Substitutions in a minibinder designed against a PadR family transcriptional regulator

The starting design is a 94-residue helical minibinder, modelled with its N-terminal loop and parts of three helices resting against a PadR family transcriptional regulator from Bacteroidota.

Starting design: SSLFDEPVELSEDFQDYYLDLFDEALEEAGDLSPGTFLRVRREQLERAFGLYFGKPPSEMSGEELEEAERFVRIMTEAYERRYRELLRERARRQ

Target: MTEEEIISWIFLSIALASQTEPANIQEISNIADGINHAIPNHKELQTSISWLSKQLLISKFEKKYQLTDLGKLEYEKASKSTNILFGIWKNLELRIENINKNN

The predicted pose of the binder on its target:
């Protein structure tokens, strides 16, 4: 997987795991496994979370994570044209690629 | 721009995650003897290592091995600190 693929995978996992309340690492990992049929290692989780936080797409409170308002906007943009999970993931990947190019 | 190949500082969130697993393992073991501590620490360090890196040391490059050594040092110290806290906590209740 590319770096952008991994970051978008973790971002989507956080978005889905935190819909009703902020999500902890285990909840995020469980969703990630459901999306990709693979459990992310914690280095991948930590690196993705760090990057997403730096971009202000997610926030942390008491070891739980959720989307910021900016993160919700990005998720909305990625999900506007499709409700198929794989399609949302690929749209998020493209959006993250564009952000990474501009950094 | 290889984000995942760069050394990353082990975050307190993941340290706390591994410490919570350690607490559970010590509670399940049912005693705080030094021998039980050393066994549980070894087992939990191996578990945390596998969770964090997703591969054994035999598959690691020299740079990855340096990161792995730092991880082991950080978590060994964290487990020792937590054990001393648990001993103090037990002593206060007795």

In the binder's loop, Leu3 and Phe4 lie against target Glu3, Ile6, Thr47 and Trp51, while Glu9 and Ser11 hydrogen-bond to target Gln46. Binder Phe14, Tyr17, Tyr18, Leu51 and Tyr52 gather around target His42. Binder Asp13, Asp16 and Glu67 form salt bridges with target Lys60, Lys63 and Lys43, respectively.

All structures and all gains or losses in binding are computed predictions, untested by experiment. Each candidate carries substitutions made in the baseline, the best binder up to that point.

Y18T gives a large predicted loss. In the baseline, Tyr18 in the first helix packs against target His42 and hydrogen-bonds to it. The candidate cannot be placed reliably on the target. Threonine keeps a hydroxyl but is probably too short to replace the ring and its bond.

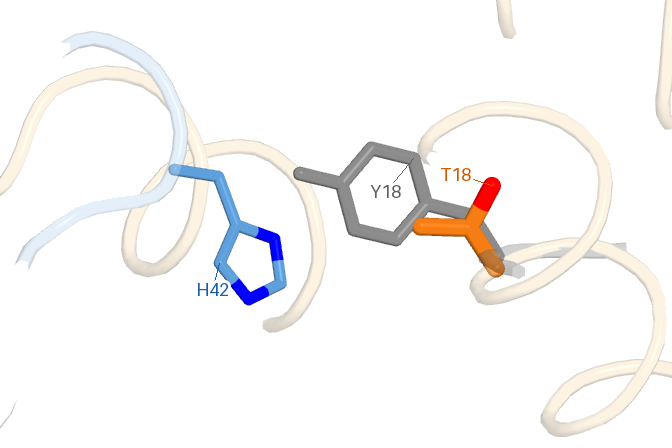
Y18T beside target His42, with the candidate laid onto the baseline pose; the old side chain is gray, the new one orange and the target blue. Each close-up shows one of several predicted models, with close polar atoms joined by dashes; the text counts only contacts that most of the models share.

L3E with F4Y leaves predicted binding about the same, and the baseline stands. Binder position 3 trades its contacts with target Glu3 and Trp51 for a salt bridge to target Lys54. The new Tyr4 packs against target Glu3, Ile7, Trp51 and Asn100, hydrogen-bonding to Trp51 and Asn100. The loop seems to exchange one arrangement for a comparable one.

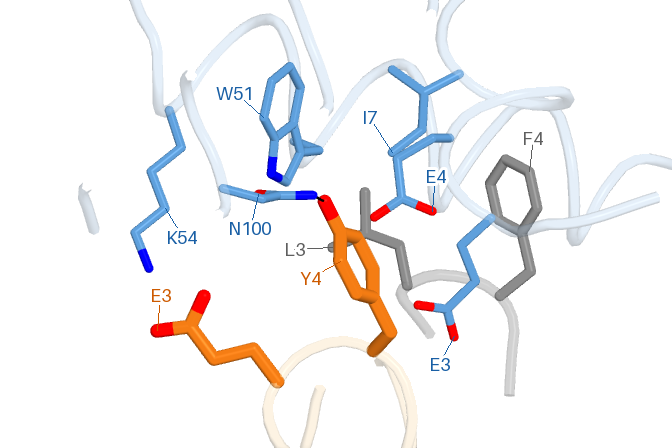
L3E and F4Y near target Glu3, Trp51, Lys54 and Asn100, with the old binder laid onto the new pose.

With F4W and Y18Q, the candidate is far less likely to bind, by the model. No dependable pose emerges, so the fate of Phe4's packing and Tyr18's bond to target His42 cannot be traced. Either substitution could be responsible.

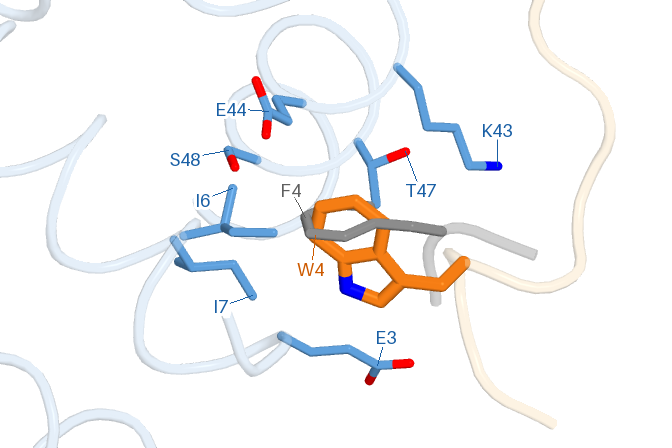
F4W among target Glu3, Ile6, Ile7, Glu44 and Thr47.

E9Y with L51F produces a large predicted loss. In the baseline, the Glu9 backbone bonds to target Gln46, and Leu51 in the second helix meets target His42 through packing and a backbone hydrogen bond. The candidate's placement is too uncertain for contacts to explain the result.

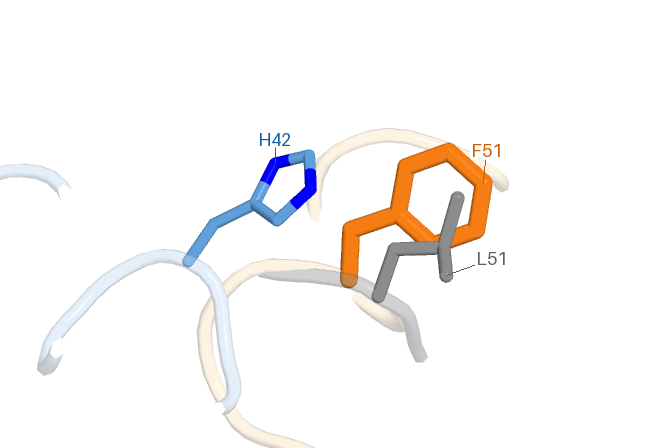
L51F beside target His42.

V8T brings a predicted gain and becomes the baseline. Val8, in the binder's loop, only grazes target Gln46 and Thr47, whereas Thr8 packs against both. A similarly sized side chain bearing a hydroxyl plausibly suits these polar neighbours better. Binder Leu3 also gains contact with target Glu4, Ile7 and Asn100, although Phe4 loses target Ile6.

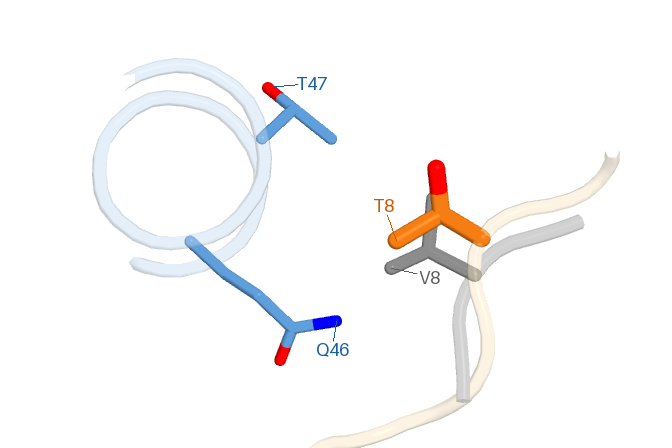
V8T beside target Gln46 and Thr47.

F4N with D13Y gives a predicted loss. Binder Asn4 hydrogen-bonds to target Glu3 but gives up the phenyl ring's packing. In the first helix, Tyr13 rests against target Ile25 and Lys63, abandoning the aspartate's salt bridge to Lys60 and hydrogen bond to Tyr65. Lost nonpolar contact and lost charge pairing may both contribute.

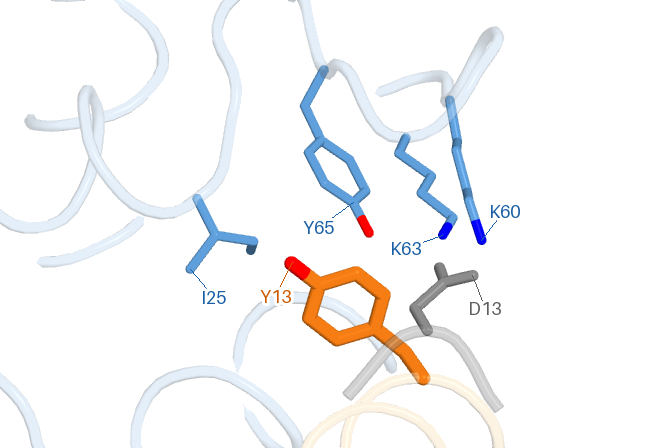
D13Y among target Ile25, Lys60, Lys63 and Tyr65.

The candidate carrying E9V and Y52W is more likely to bind, by the model, and both substitutions enter the baseline. Val9 keeps the backbone bond to target Gln46. Trp52, in the second helix, still packs against target His42 and Lys43, and its larger ring also reaches Gln46. Binder Thr8 gains contact with target Lys43.

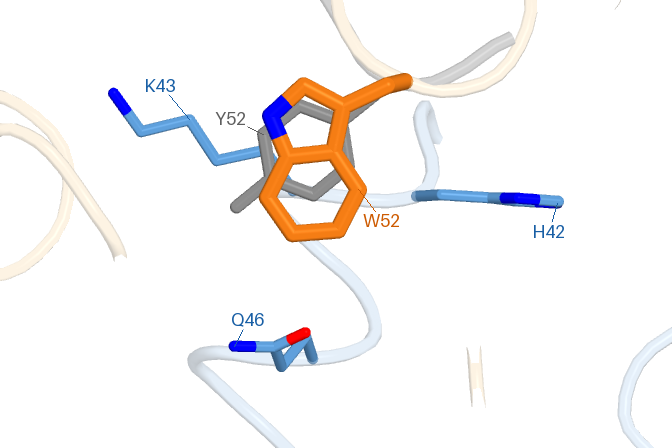
Y52W beside target His42, Lys43 and Gln46.

W52Y, which restores the tyrosine while keeping Val9, results in a predicted loss. Binder position 52 no longer reaches target Gln46, Ser11 loses a hydrogen bond to the same residue, and Thr8 parts from target Lys43. This isolates a benefit of Trp52, probably from its broader surface, and the tryptophan stays.

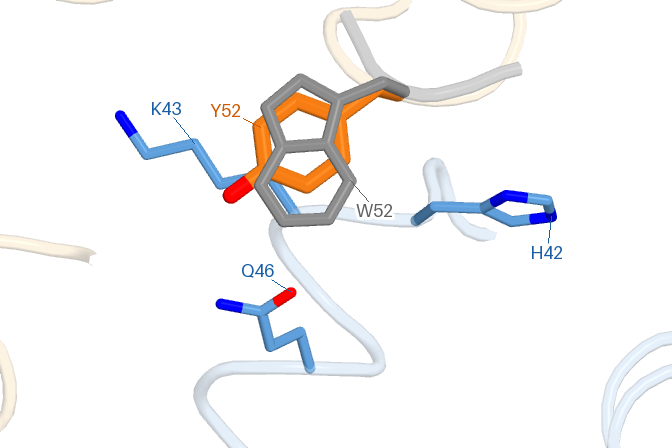
W52Y beside target His42, Lys43 and Gln46.

Y18Q alone makes the design far less likely to bind, by the model, and leaves it without a reliable pose. Glutamine can form hydrogen bonds, yet like threonine it fails to stand in for Tyr18. This suggests that the aromatic ring against target His42, or the way it positions the hydroxyl, matters.

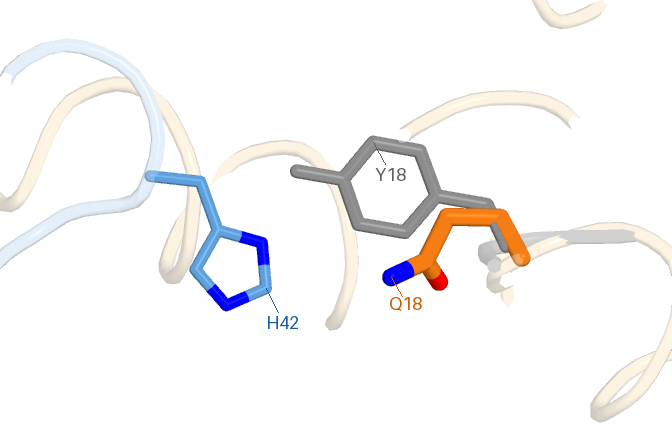
Y18Q beside target His42, with the candidate laid onto the baseline pose.

F4W with V9A yields a predicted loss. Binder Trp4 keeps the packing against target Glu3, Ile6, Ile7 and Thr47 but not Glu44, and Ala9 keeps the backbone bond to target Gln46. These small differences do not clearly explain the result.

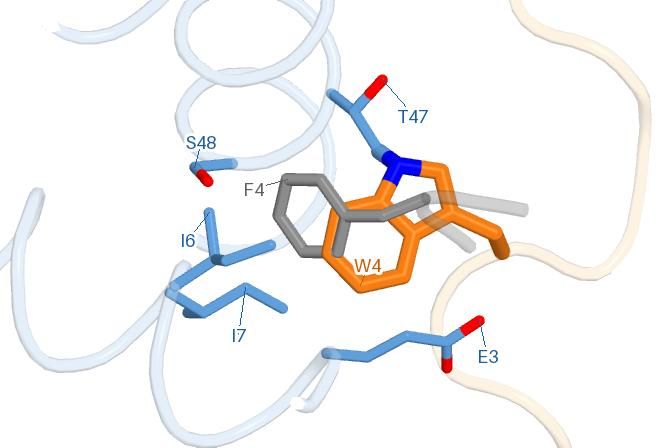
F4W among target Glu3, Ile6, Ile7 and Thr47, with the old binder laid onto the new pose.

For P7A with D13N, the predicted loss is large. Binder Asn13 hydrogen-bonds to target Lys60 and Tyr65 but cannot form a salt bridge, and the bridge from binder Asp16 to target Lys63 also disappears. Pro7 only brushes target Lys43, and Ala7 makes no lasting contact. Weaker charge pairing, a more flexible loop, or both could be responsible.

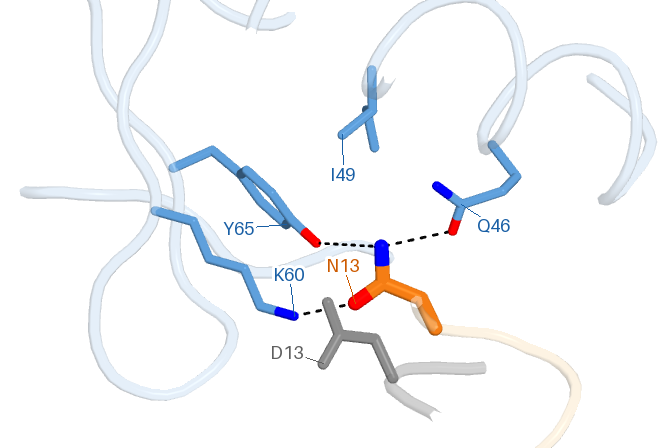
D13N near target Gln46, Ile49, Lys60 and Tyr65.

S1K with L38E gives a predicted gain, and both are carried forward. Direct contacts do not explain it: binder residue 1 hardly meets target Glu3 in either form, and residue 38, in the second helix, has no persistent contact with the target before or after.

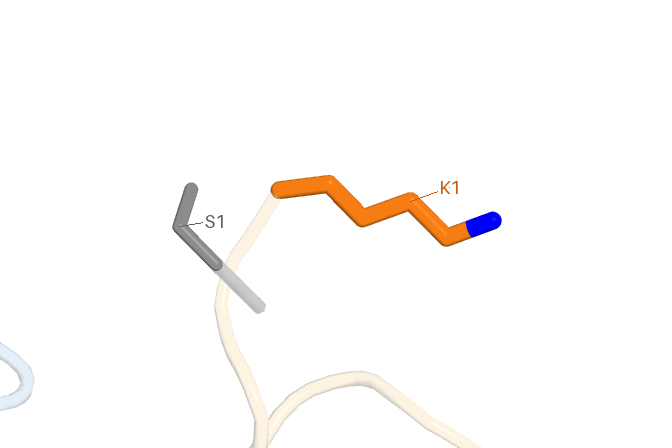
S1K, with the old binder laid onto the new pose and no target residue close enough to be drawn.

F4H with L51G leads to a large predicted loss. Where binder Phe4 spans target Glu3, Ile6, Ile7, Glu44 and Thr47, the more polar His4 retains only Thr47. Gly51 keeps the backbone bond to target His42 but has no side chain to pack there. Binder Glu6 also loses its backbone bond to target Lys43. Thinner packing at both sites is a likely cause.

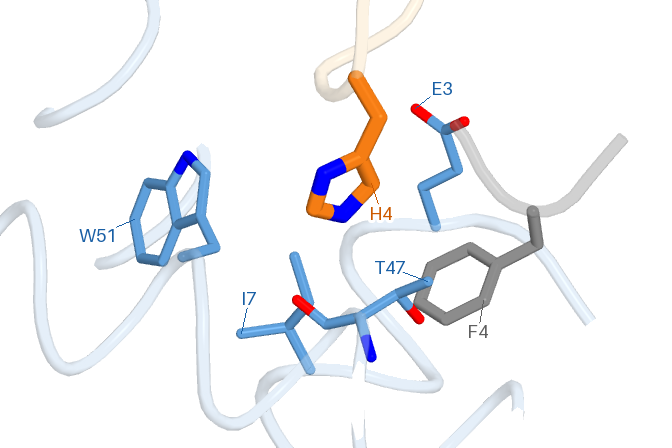
F4H near target Glu3, Ile7, Thr47 and Trp51, with the old binder laid onto the new pose.

With L3M and F14V, the candidate is much less likely to bind, by the model. Binder Met3 extends its packing to target Glu4, Ile7 and Asn100. In the first helix, however, Phe14 fills the space among target Ile25, His42, Leu45 and Gln46, while Val14 scarcely reaches His42 and Gln46. The resulting gap is the likelier cause, although it is not isolated.

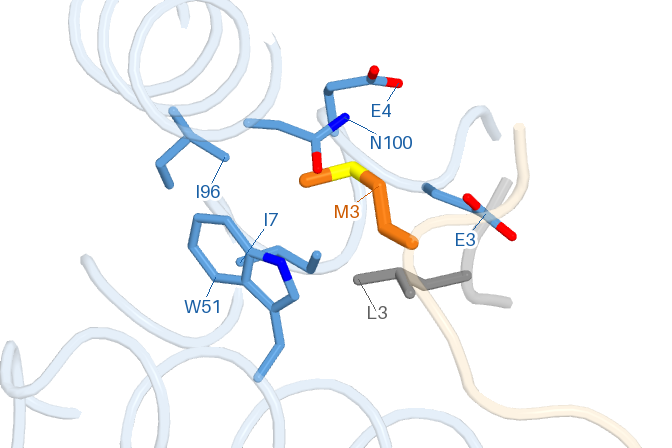
L3M near target Glu3, Glu4, Ile7, Trp51 and Asn100, with the old binder laid onto the new pose.

F4R with L51F brings a predicted loss. Binder Arg4 forms a salt bridge with target Glu3, but this apparently does not repay the contact lost with target Ile6, Ile7 and Glu44. Phe51 preserves the leucine's contacts with target His42, so L51F does not always prevent a stable pose, which casts some suspicion on its earlier partner, E9Y.

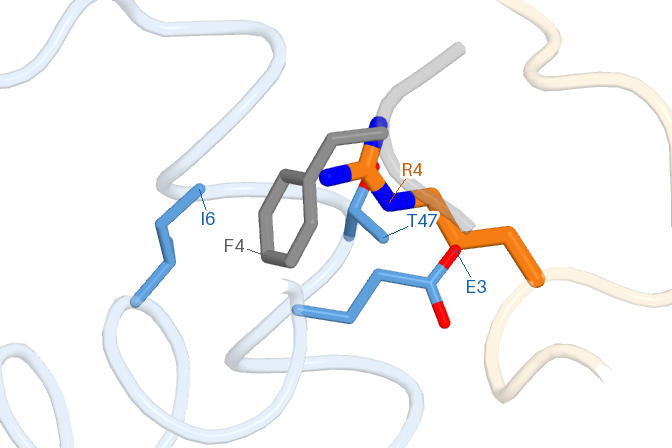
F4R near target Glu3, Ile6 and Thr47, with the old binder laid onto the new pose.

K1S, with Glu38 retained, is less likely to bind, by the model. Lysine and serine alike only skim target Glu3, yet the reversal shows that binder Lys1 contributes. Longer-range attraction to the target's acidic N-terminal region is one possible reason.

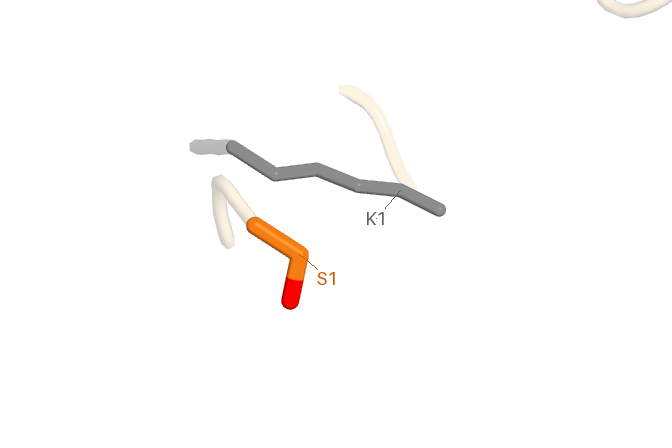
K1S, with no target residue close enough to be drawn.

F4I with L51E gives a predicted loss. Although hydrophobic, binder Ile4 packs only against target Thr47, suggesting that shape and reach matter here. Glu51 maintains the contacts with target His42, but hydrogen bonds from binder Tyr17 to target Gln26 and from binder Glu6 to target Lys43 disappear. Neither substitution can be singled out.

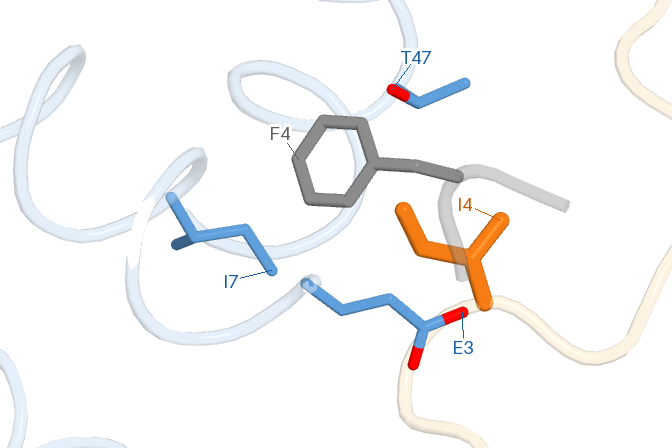
F4I near target Glu3, Ile7 and Thr47, with the old binder laid onto the new pose.

S11Q with W52L produces a large predicted loss. In the binder's loop, Gln11 stays bonded to target Gln46 and adds a hydrogen bond to target Ser50. Leu52 holds target His42 and Lys43 but falls short of Gln46, and binder Glu6 and Thr8 lose their contacts with target Lys43. This fits a preference for a broad ring at position 52, though Gln11 may share the blame.

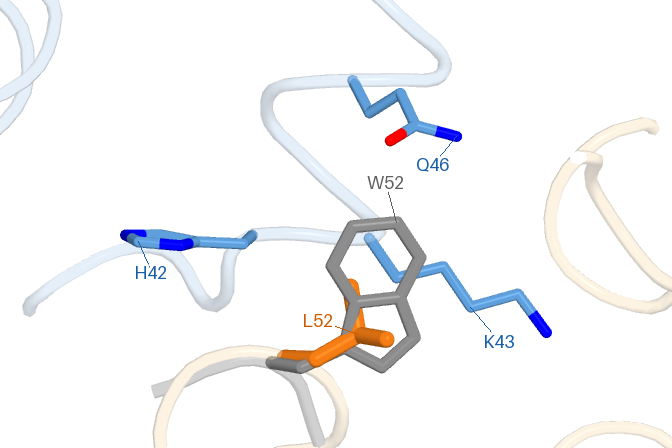
W52L beside target His42, Lys43 and Gln46.

The best design overall carries S1K, V8T, E9V, L38E and Y52W. It shows a large predicted gain over the starting design, and its interface is modelled with confidence.

Final design: KSLFDEPTVLSEDFQDYYLDLFDEALEEAGDLSPGTFERVRREQLERAFGLWFGKPPSEMSGEELEEAERFVRIMTEAYERRYRELLRERARRQ

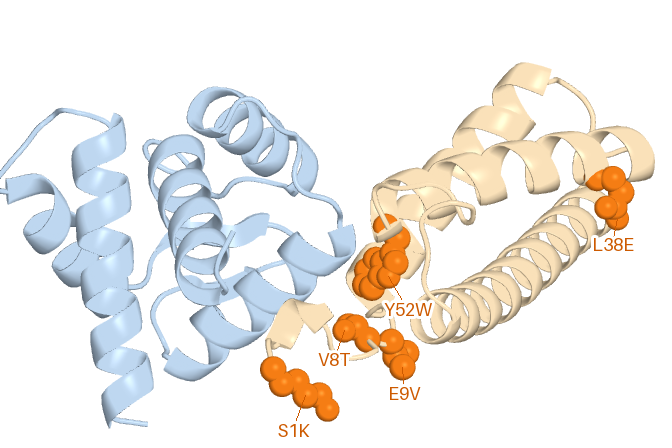
The final complex, with the target pale blue, the binder pale orange and the side chains that differ from the start shown as orange spheres.

The predictions favor a binder that surrounds target His42, Lys43 and Gln46 with large, mostly aromatic side chains. The clearest evidence is for tyrosine at binder position 18, bonding to His42, and tryptophan at 52, reaching across to Gln46. Paired substitutions also support phenylalanine at 14 and a packing side chain such as leucine at 51. Binder Tyr17 belongs to this cluster but is never varied.

In the binder's loop, the predictions favor threonine at 8 and lysine at 1, with valine at 9 carried along but not tested alone. Position 4 appears to suit phenylalanine, lying against target Ile6, Ile7 and Thr47, with tyrosine tolerated alongside L3E. Acidic residues at binder positions 13, 16 and 67 complement the target's lysines, although only 13 is probed, and only in pairs.

The changes to avoid, by the model, are replacing Tyr18 with a non-aromatic polar residue and shrinking Trp52. With less certainty, the same goes for shrinking Phe14 or Leu51, neutralizing Asp13, and giving up the phenyl ring at position 4. A new hydrogen bond or salt bridge brings no predicted gain in the candidates that also sacrifice aromatic packing.